Engineering a Nanobody Against a Hymenobacter LytTR-Type Domain

The target is an HTH LytTR-type domain-containing protein from Hymenobacter.

Target sequence: MRLAEVWLFEISGSYTQIYFDQHRPLIPRTLQHLEQRLDGRVFFRANRQQIINLNWVESIEPWFSNTLKIRLRGGPEVEVSRQQSGRFRELLSL

Starting nanobody sequence: QVQLVESGGGSVQAGGSLRLSCAASGRTSSIFATAWFRQAPGKERENVAVITKSEGIIYYAESVKGRFTISRDNAKNTVYLQMNSLKPEDTAVYYCAARDSIYGNFIRESYYDYWGQGTQVTVSS

Computed backbone of the complex, before any changes:
Amino acid sequence: MRLAEVWLFEISGSYTQIYFDQHRPLIPRTLQHLEQRLDGRVFFRANRQQIINLNWVESIEPWFSNTLKIRLRGGPEVEVSRQQSGRFRELLSL
Amino acid sequence: QVQLVESGGGSVQAGGSLRLSCAASGRTSSIFATAWFRQAPGKERENVAVITKSEGIIYYAESVKGRFTISRDNAKNTVYLQMNSLKPEDTAVYYCAARDSIYGNFIRESYYDYWGQGTQVTVSS
């Protein structure tokens, strides 16, 4: 499994679910652990429950309370929390 | 007031390579994203690749992933499309487009404000 093909990491109970192609394997690692190991120029912590691959982002919309709504390739939607929106804009040089 | 000029198009045999350039002038500091689109005869214009100013987002259409590379040179205000392993189905007029806003869809042409004139790429079998 190549990391470049992973488009989402998401909390699933006490595990993290990995999303690539149609595969949804579970790993016993926290998003905090993954965030420290993953390339931060490619993977971004959108909220407490999700890390997204920025290269899969298809659209960005403003959302409630200074959050952002992100659509990934294929249709999944992810909200960038208020806490993370500033870091997201900074990463995009905004 | 952004002007885009493409260059680097031409004819090449299948399996060959070309590098397209998109030079931007005017109020280039306002540009958030630059994209390449292409239009084959009788077909609708389609997205090929997108790159944001910071390179925070780099997106490729599935049909070109692994063969094409989009990059930028900020000092020259120029975005490149390196096209390798070209196929006859890559034959099209290639357009450079740019947008100021971060909001909206990155692959839909309606969200792009500035457009170049296009450059022809022809790939023979």

Every structure and every effect on binding described here is a computational prediction, not a measurement.

The first round makes the substitution I58R in the binder's CDR2 and leaves predicted binding essentially unchanged. Isoleucine and arginine both hydrogen bond to target N55 through their backbone, a contact that needs no particular side chain. The starting design remains the parent sequence, the best design so far and the basis for the next round.

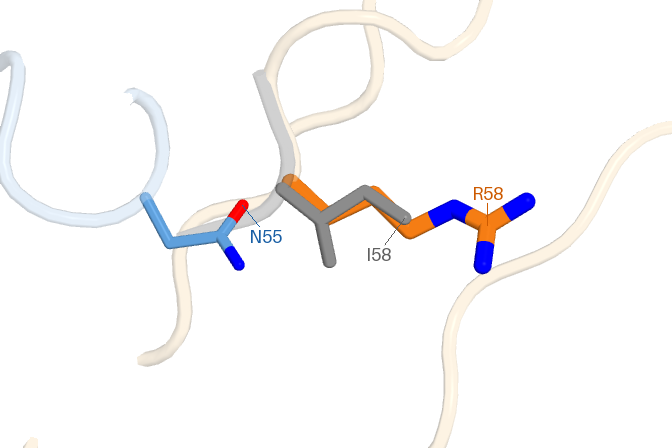
Binder substitution I58R beside target N55, with the old side chain in gray, the new one in orange and the target in blue. Here and below, any dashes link polar atoms that lie close in one sampled model; the text counts only contacts that most of the models share.

Round 2 tests Y103F+G104S in CDR3 and gives a large predicted loss. In the parent sequence, Y103 rests against target I60, E61 and P62 and hydrogen bonds to target R89, while binder G104 pairs its backbone with that of target I60. The variant cannot be placed reliably on the target. Losing the tyrosine hydroxyl or glycine's flexibility could each contribute, but this pair does not separate them.

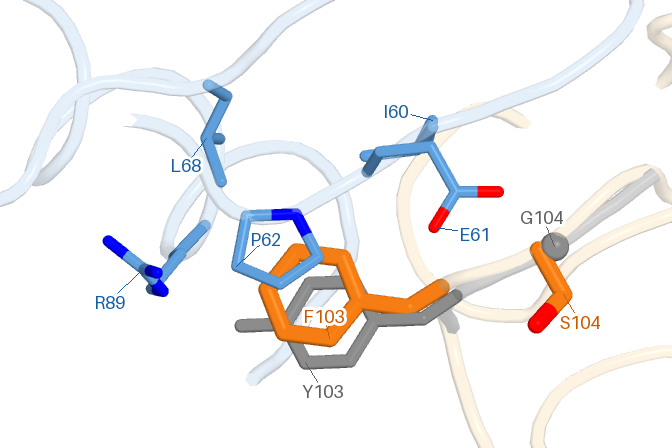
Y103F+G104S superimposed on the parent's pose, with target I60, E61, P62 and R89.

In round 3, G56A in CDR2 is predicted to boost binding. Glycine only grazes the target, whereas alanine settles against target L91, and its methyl group plausibly fills a small space beside that hydrophobic side chain. Elsewhere, binder N105 gains a hydrogen bond to target E58, and binder E62 loses its salt bridge to target R73. G56A enters the parent sequence.

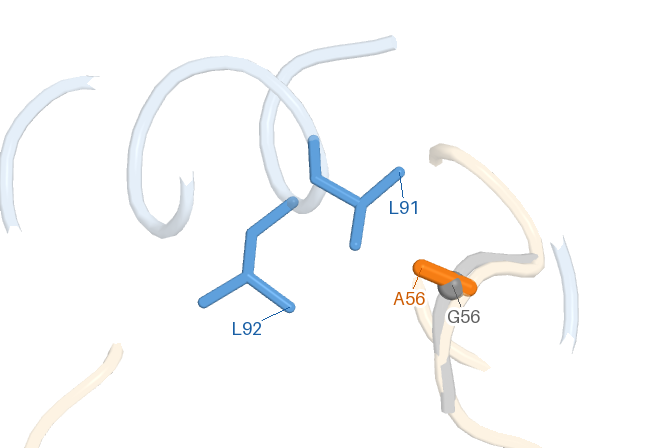
G56A with target L91 and L92.

S54G+F106E, in round 4, is predicted to diminish binding greatly. Binder S54 normally hydrogen bonds to the backbone of target L91 and touches target L92. Binder F106 covers target V57, E58 and I60 and pairs with the backbone of that glutamate. No dependable model of the variant complex emerges. Glycine removes the serine hydroxyl, and the new glutamate would bring negative charge toward target E58, so either could be responsible.

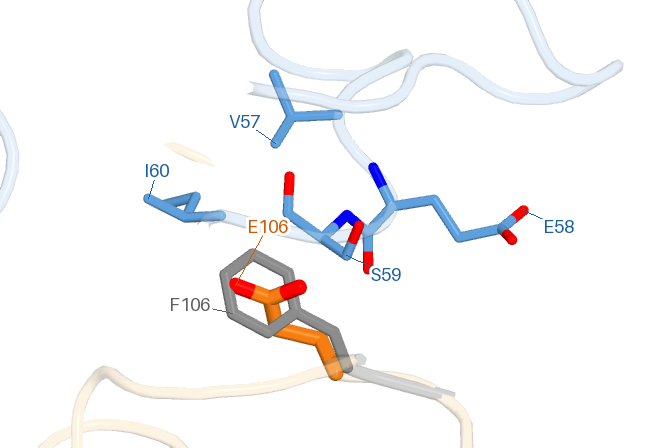
F106E superimposed on the parent's pose, with target V57, E58, S59 and I60.

Round 5 combines Y103F+G104R, and the result is a predicted loss. F103 still lies against target I60, E61 and P62 but cannot hydrogen bond to target R89. R104 keeps the backbone bond to target I60 and adds a salt bridge to target E61. Binder E62 and K65 also form salt bridges, to target R73 and E5 respectively, while binder N105 loses its bond to target E58. The missing hydroxyl is one possible cause, and the added charge pairs evidently do not ensure a better interface.

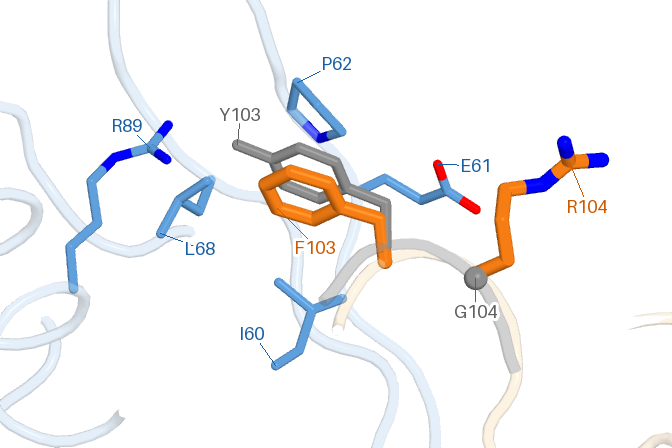
Y103F+G104R with target I60, E61, P62 and R89.

Round 6 introduces K53N+I58R and yields a predicted gain. Binder position 53 makes no lasting target contact before or after, and position 58 keeps its backbone bond to target N55. The differences lie elsewhere: binder Y59 now touches and hydrogen bonds to target E58, taking over from binder N105 and I107, and binder E62 regains its salt bridge to target R73. The benefit may therefore be indirect. I58R was neutral in round 1, but that parent lacked A56, so neither substitution can take sole credit. Both join the parent sequence.

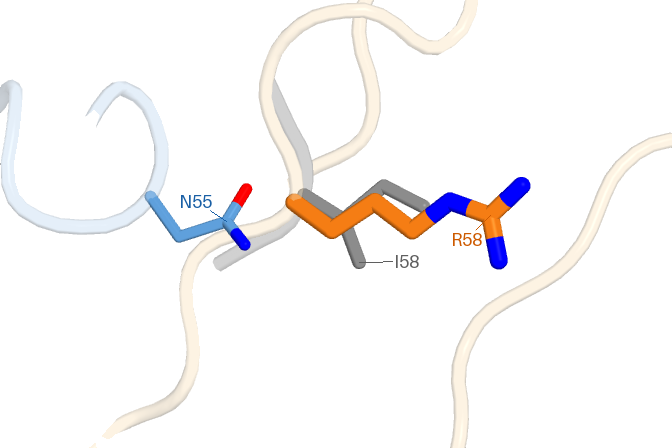
The I58R substitution of round 6, with target N55.

A large predicted loss follows G104P+N105T in round 7. The variant has no trustworthy bound arrangement, so the explanation rests on the parent, where N105 only brushes target E58 and S59 but G104 bonds to the backbone of target I60. Proline lacks an amide hydrogen and restricts the chain, making it the likelier cause, although threonine may contribute.

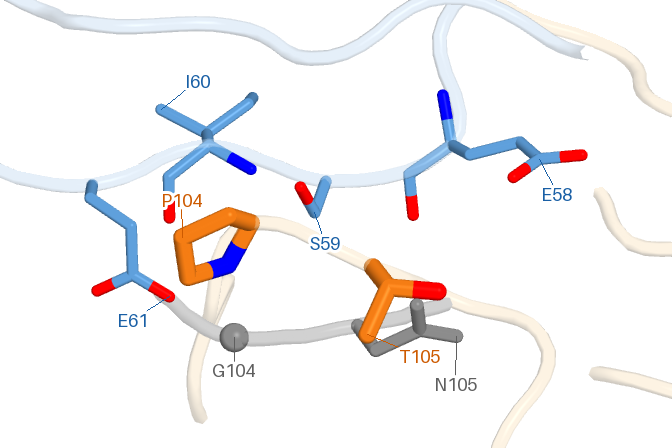
G104P+N105T superimposed on the parent's pose, with target E58, S59, I60 and E61.

Round 8 makes the single substitution Y103I, which is predicted to diminish binding. Isoleucine retains contact with target I60 and P62 but not E61, and binder I57 separates from target L54. The current parent shows no hydrogen bond from Y103 to target R89, so the loss suggests that the broad aromatic ring itself fits this surface better than a short, branched side chain.

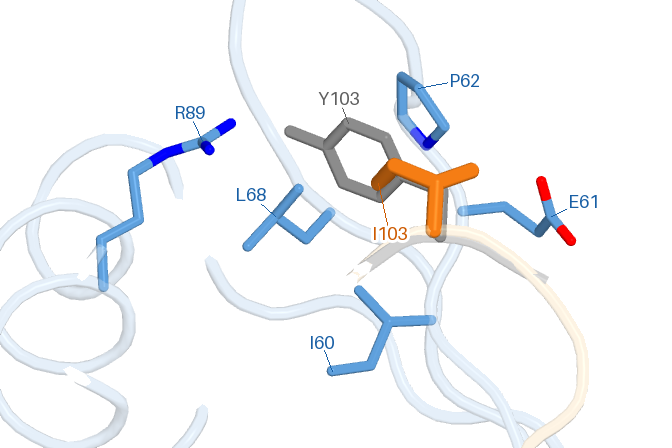
Y103I with target I60, E61, P62 and R89.

In round 9, Y59F+F106W produces a large predicted loss. Without its hydroxyl, binder residue 59 gives up both the hydrogen bond and the packing with target E58, keeping only target R73. W106 reproduces the contacts of F106. The visible damage thus points to Y59F, though a cost from the bulkier tryptophan cannot be excluded.

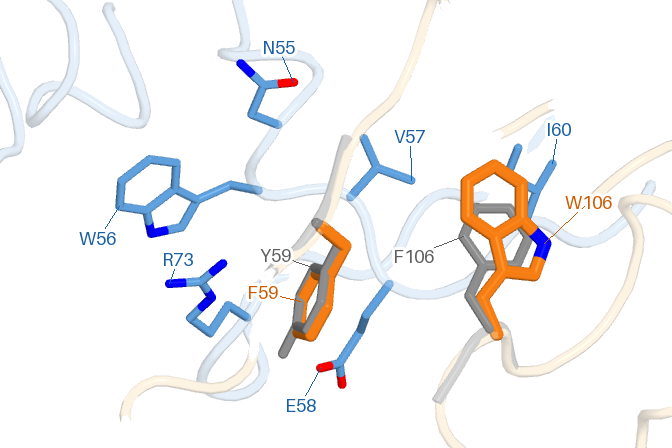
Y59F+F106W with target V57, E58, I60 and R73.

Round 10 tries I57K+Y103F, and predicted binding falls sharply. Binder I57 ordinarily sits among target L54, V57 and L92, a hydrophobic patch poorly suited to a charged lysine. The variant cannot be positioned with confidence. Since a design carrying F103 still held its place in round 5, I57K is the stronger suspect, but its effect is not isolated.

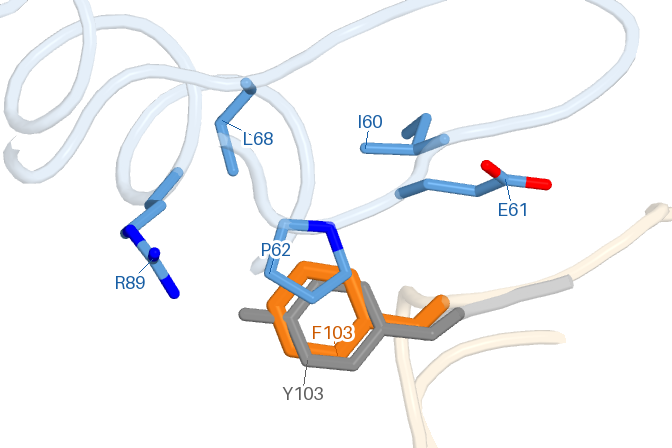
Y103F with target I60, E61, P62, L68 and R89.

With S54T+G104Y in round 11, predicted binding stays about level. Threonine, which also has a hydroxyl, preserves the bond to the backbone of target L91 and touches target L91, L92 and S93. Y104 keeps the backbone bond to target I60 and reaches target E61, showing that glycine is not essential there. These additions may be offset as binder F32 leaves target L92 and binder Y103 leaves target E61. The parent sequence is retained.

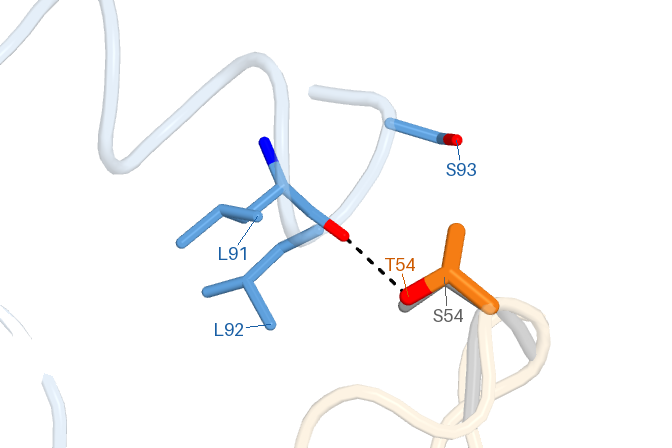
S54T with target L91, L92 and S93.

Round 12 alters the same positions with S54R+G104D and gives a predicted loss. R54 trades the hydrogen bond to target L91 and the contact with target L92 for a contact with target S93. D104 maintains the backbone pairing but places its negative charge near target E61, and binder F32 loses target L94. Both the missing bond and the charge repulsion are reasonable explanations.

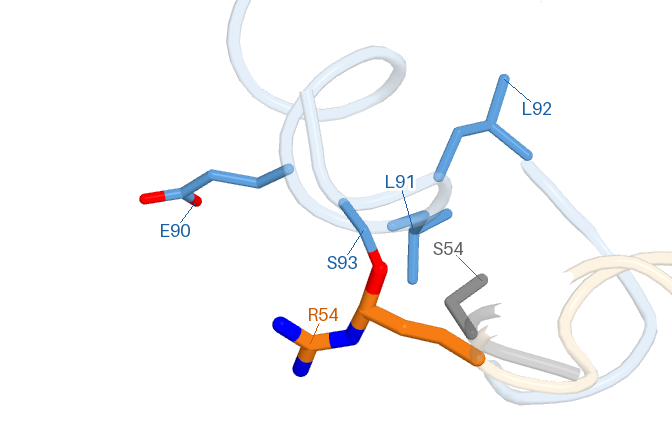
S54R with target E90, L91, L92 and S93.

R58L, tested alone in round 13, is predicted to diminish binding severely. Leucine merely skims the target, and the backbone bond to target N55 disappears. Nearby, binder S54, A56 and I57 lose their packing against target L92, L91 and L54 respectively, with the serine picking up target S93. A side chain can apparently matter even where the contact is through the backbone, perhaps by influencing how the whole CDR2 segment sits.

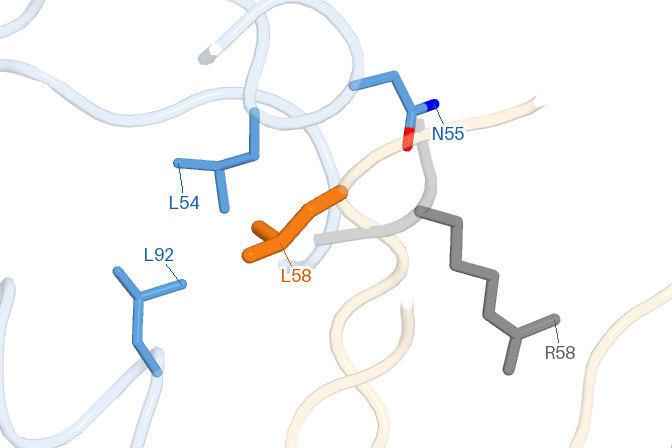
R58L with target L54, N55 and L92.

Round 14 pairs R58I+Y103I, for a large predicted loss. Binder I58 keeps the backbone bond to target N55, while I103 touches target E61 and P62 but not I60. Binder F32 and I102 both release target L94, and new contacts with target L92 and S59 do not compensate. Y103I alone cost less on the same parent sequence, which suggests that arginine at binder position 58 is useful in this setting.

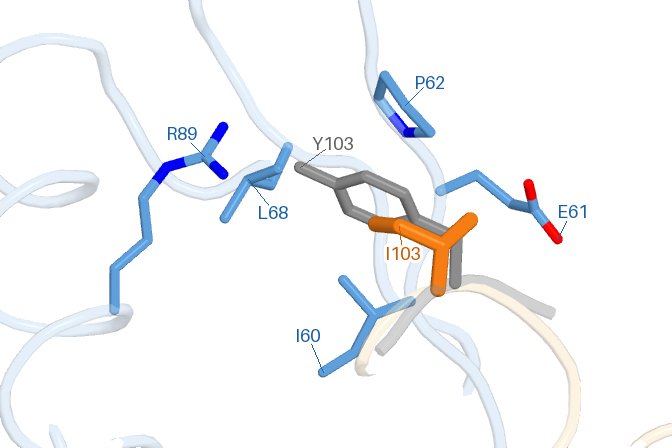
The Y103I substitution of round 14, with target I60, E61, P62 and R89.

In round 15, F106L+Y111E is predicted to boost binding. Leucine keeps the backbone bond and packing with target E58 but gives up target V57 and I60. Binder position 111 has no persistent target contact in either form. Meanwhile, binder Y59 gains contact with target W56, and binder I107 with target E58. A smaller residue at 106 may let its neighbors settle closer, but the contacts do not establish which substitution helps. Both are carried into the parent sequence.

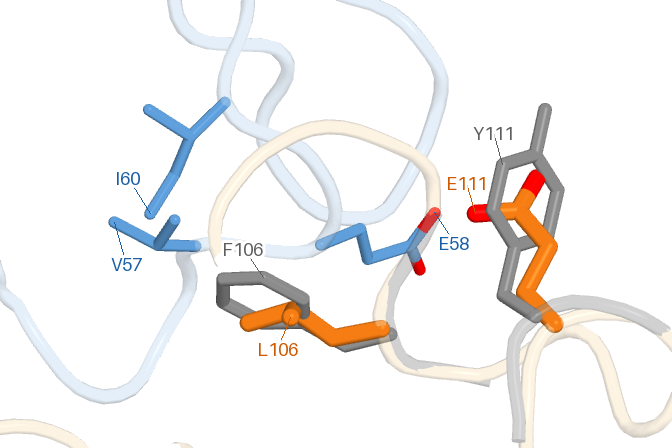
F106L+Y111E with target V57, E58 and I60.

Round 16 applies S54F+Y59R and brings a large predicted loss. F54 lies against target S93 and L94, forfeiting the hydrogen bond to target L91. R59 loses the tyrosine's contacts with target W56 and E58 and puts positive charge near target R73, which binder K65 now also approaches. Lost hydrogen bonds and repulsion probably both contribute, and neither substitution is kept.

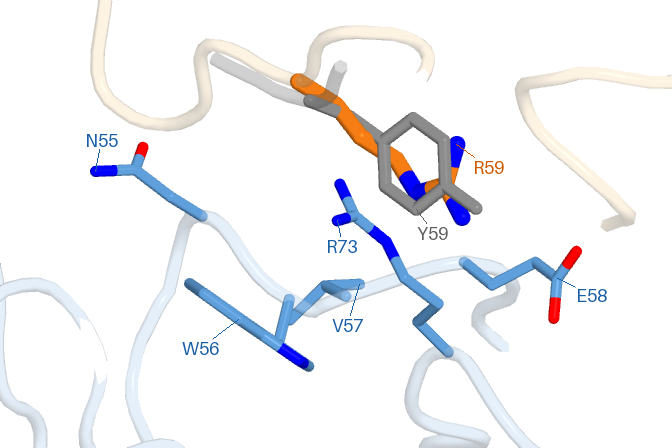
Y59R with target W56, E58 and R73.

The best design is the one from round 15. It carries K53N+G56A+I58R+F106L+Y111E, has a confidently modelled interface, and shows a large predicted gain over the starting nanobody.

Final sequence: QVQLVESGGGSVQAGGSLRLSCAASGRTSSIFATAWFRQAPGKERENVAVITNSEAIRYYAESVKGRFTISRDNAKNTVYLQMNSLKPEDTAVYYCAARDSIYGNLIRESEYDYWGQGTQVTVSS

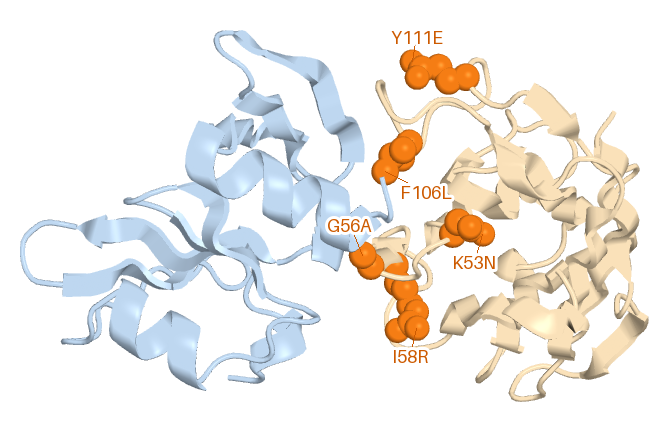
The final complex, with the target in pale blue, the binder in pale orange and side chains that differ from the start as orange spheres.

Against this target, the predictions favor a CDR3 that pairs its backbone with the exposed target strand, joining binder 104 to target I60 and binder 106 to target E58. Tyrosine is preferred at binder 103, where its ring covers target I60 through P62 and its hydroxyl can reach target R89. No variant replacing glycine at binder 104 improves on its parent. Leucine or phenylalanine serves at binder 106, with leucine favored when accompanied by E111.

In CDR2, the predictions favor a small hydroxyl-bearing residue at 54 for the backbone of target L91, alanine at 56 against that same leucine, and isoleucine at 57 against target V57 and L92. Arginine is preferred at binder 58, whose backbone bonds to target N55, and tyrosine at binder 59, which engages target W56, E58 and R73. Around this core, binder F32 and I102 cover target L94, while framework residues Y60 and E62 hold target R73.

The predictions disfavor leucine at binder 58 and isoleucine at binder 103, each tested alone. Evidence from paired substitutions also argues against glycine or bulky residues at binder 54, charge at 57 or 106, proline or aspartate at 104, positive charge at 59, and removing the hydroxyl from Y59 or Y103.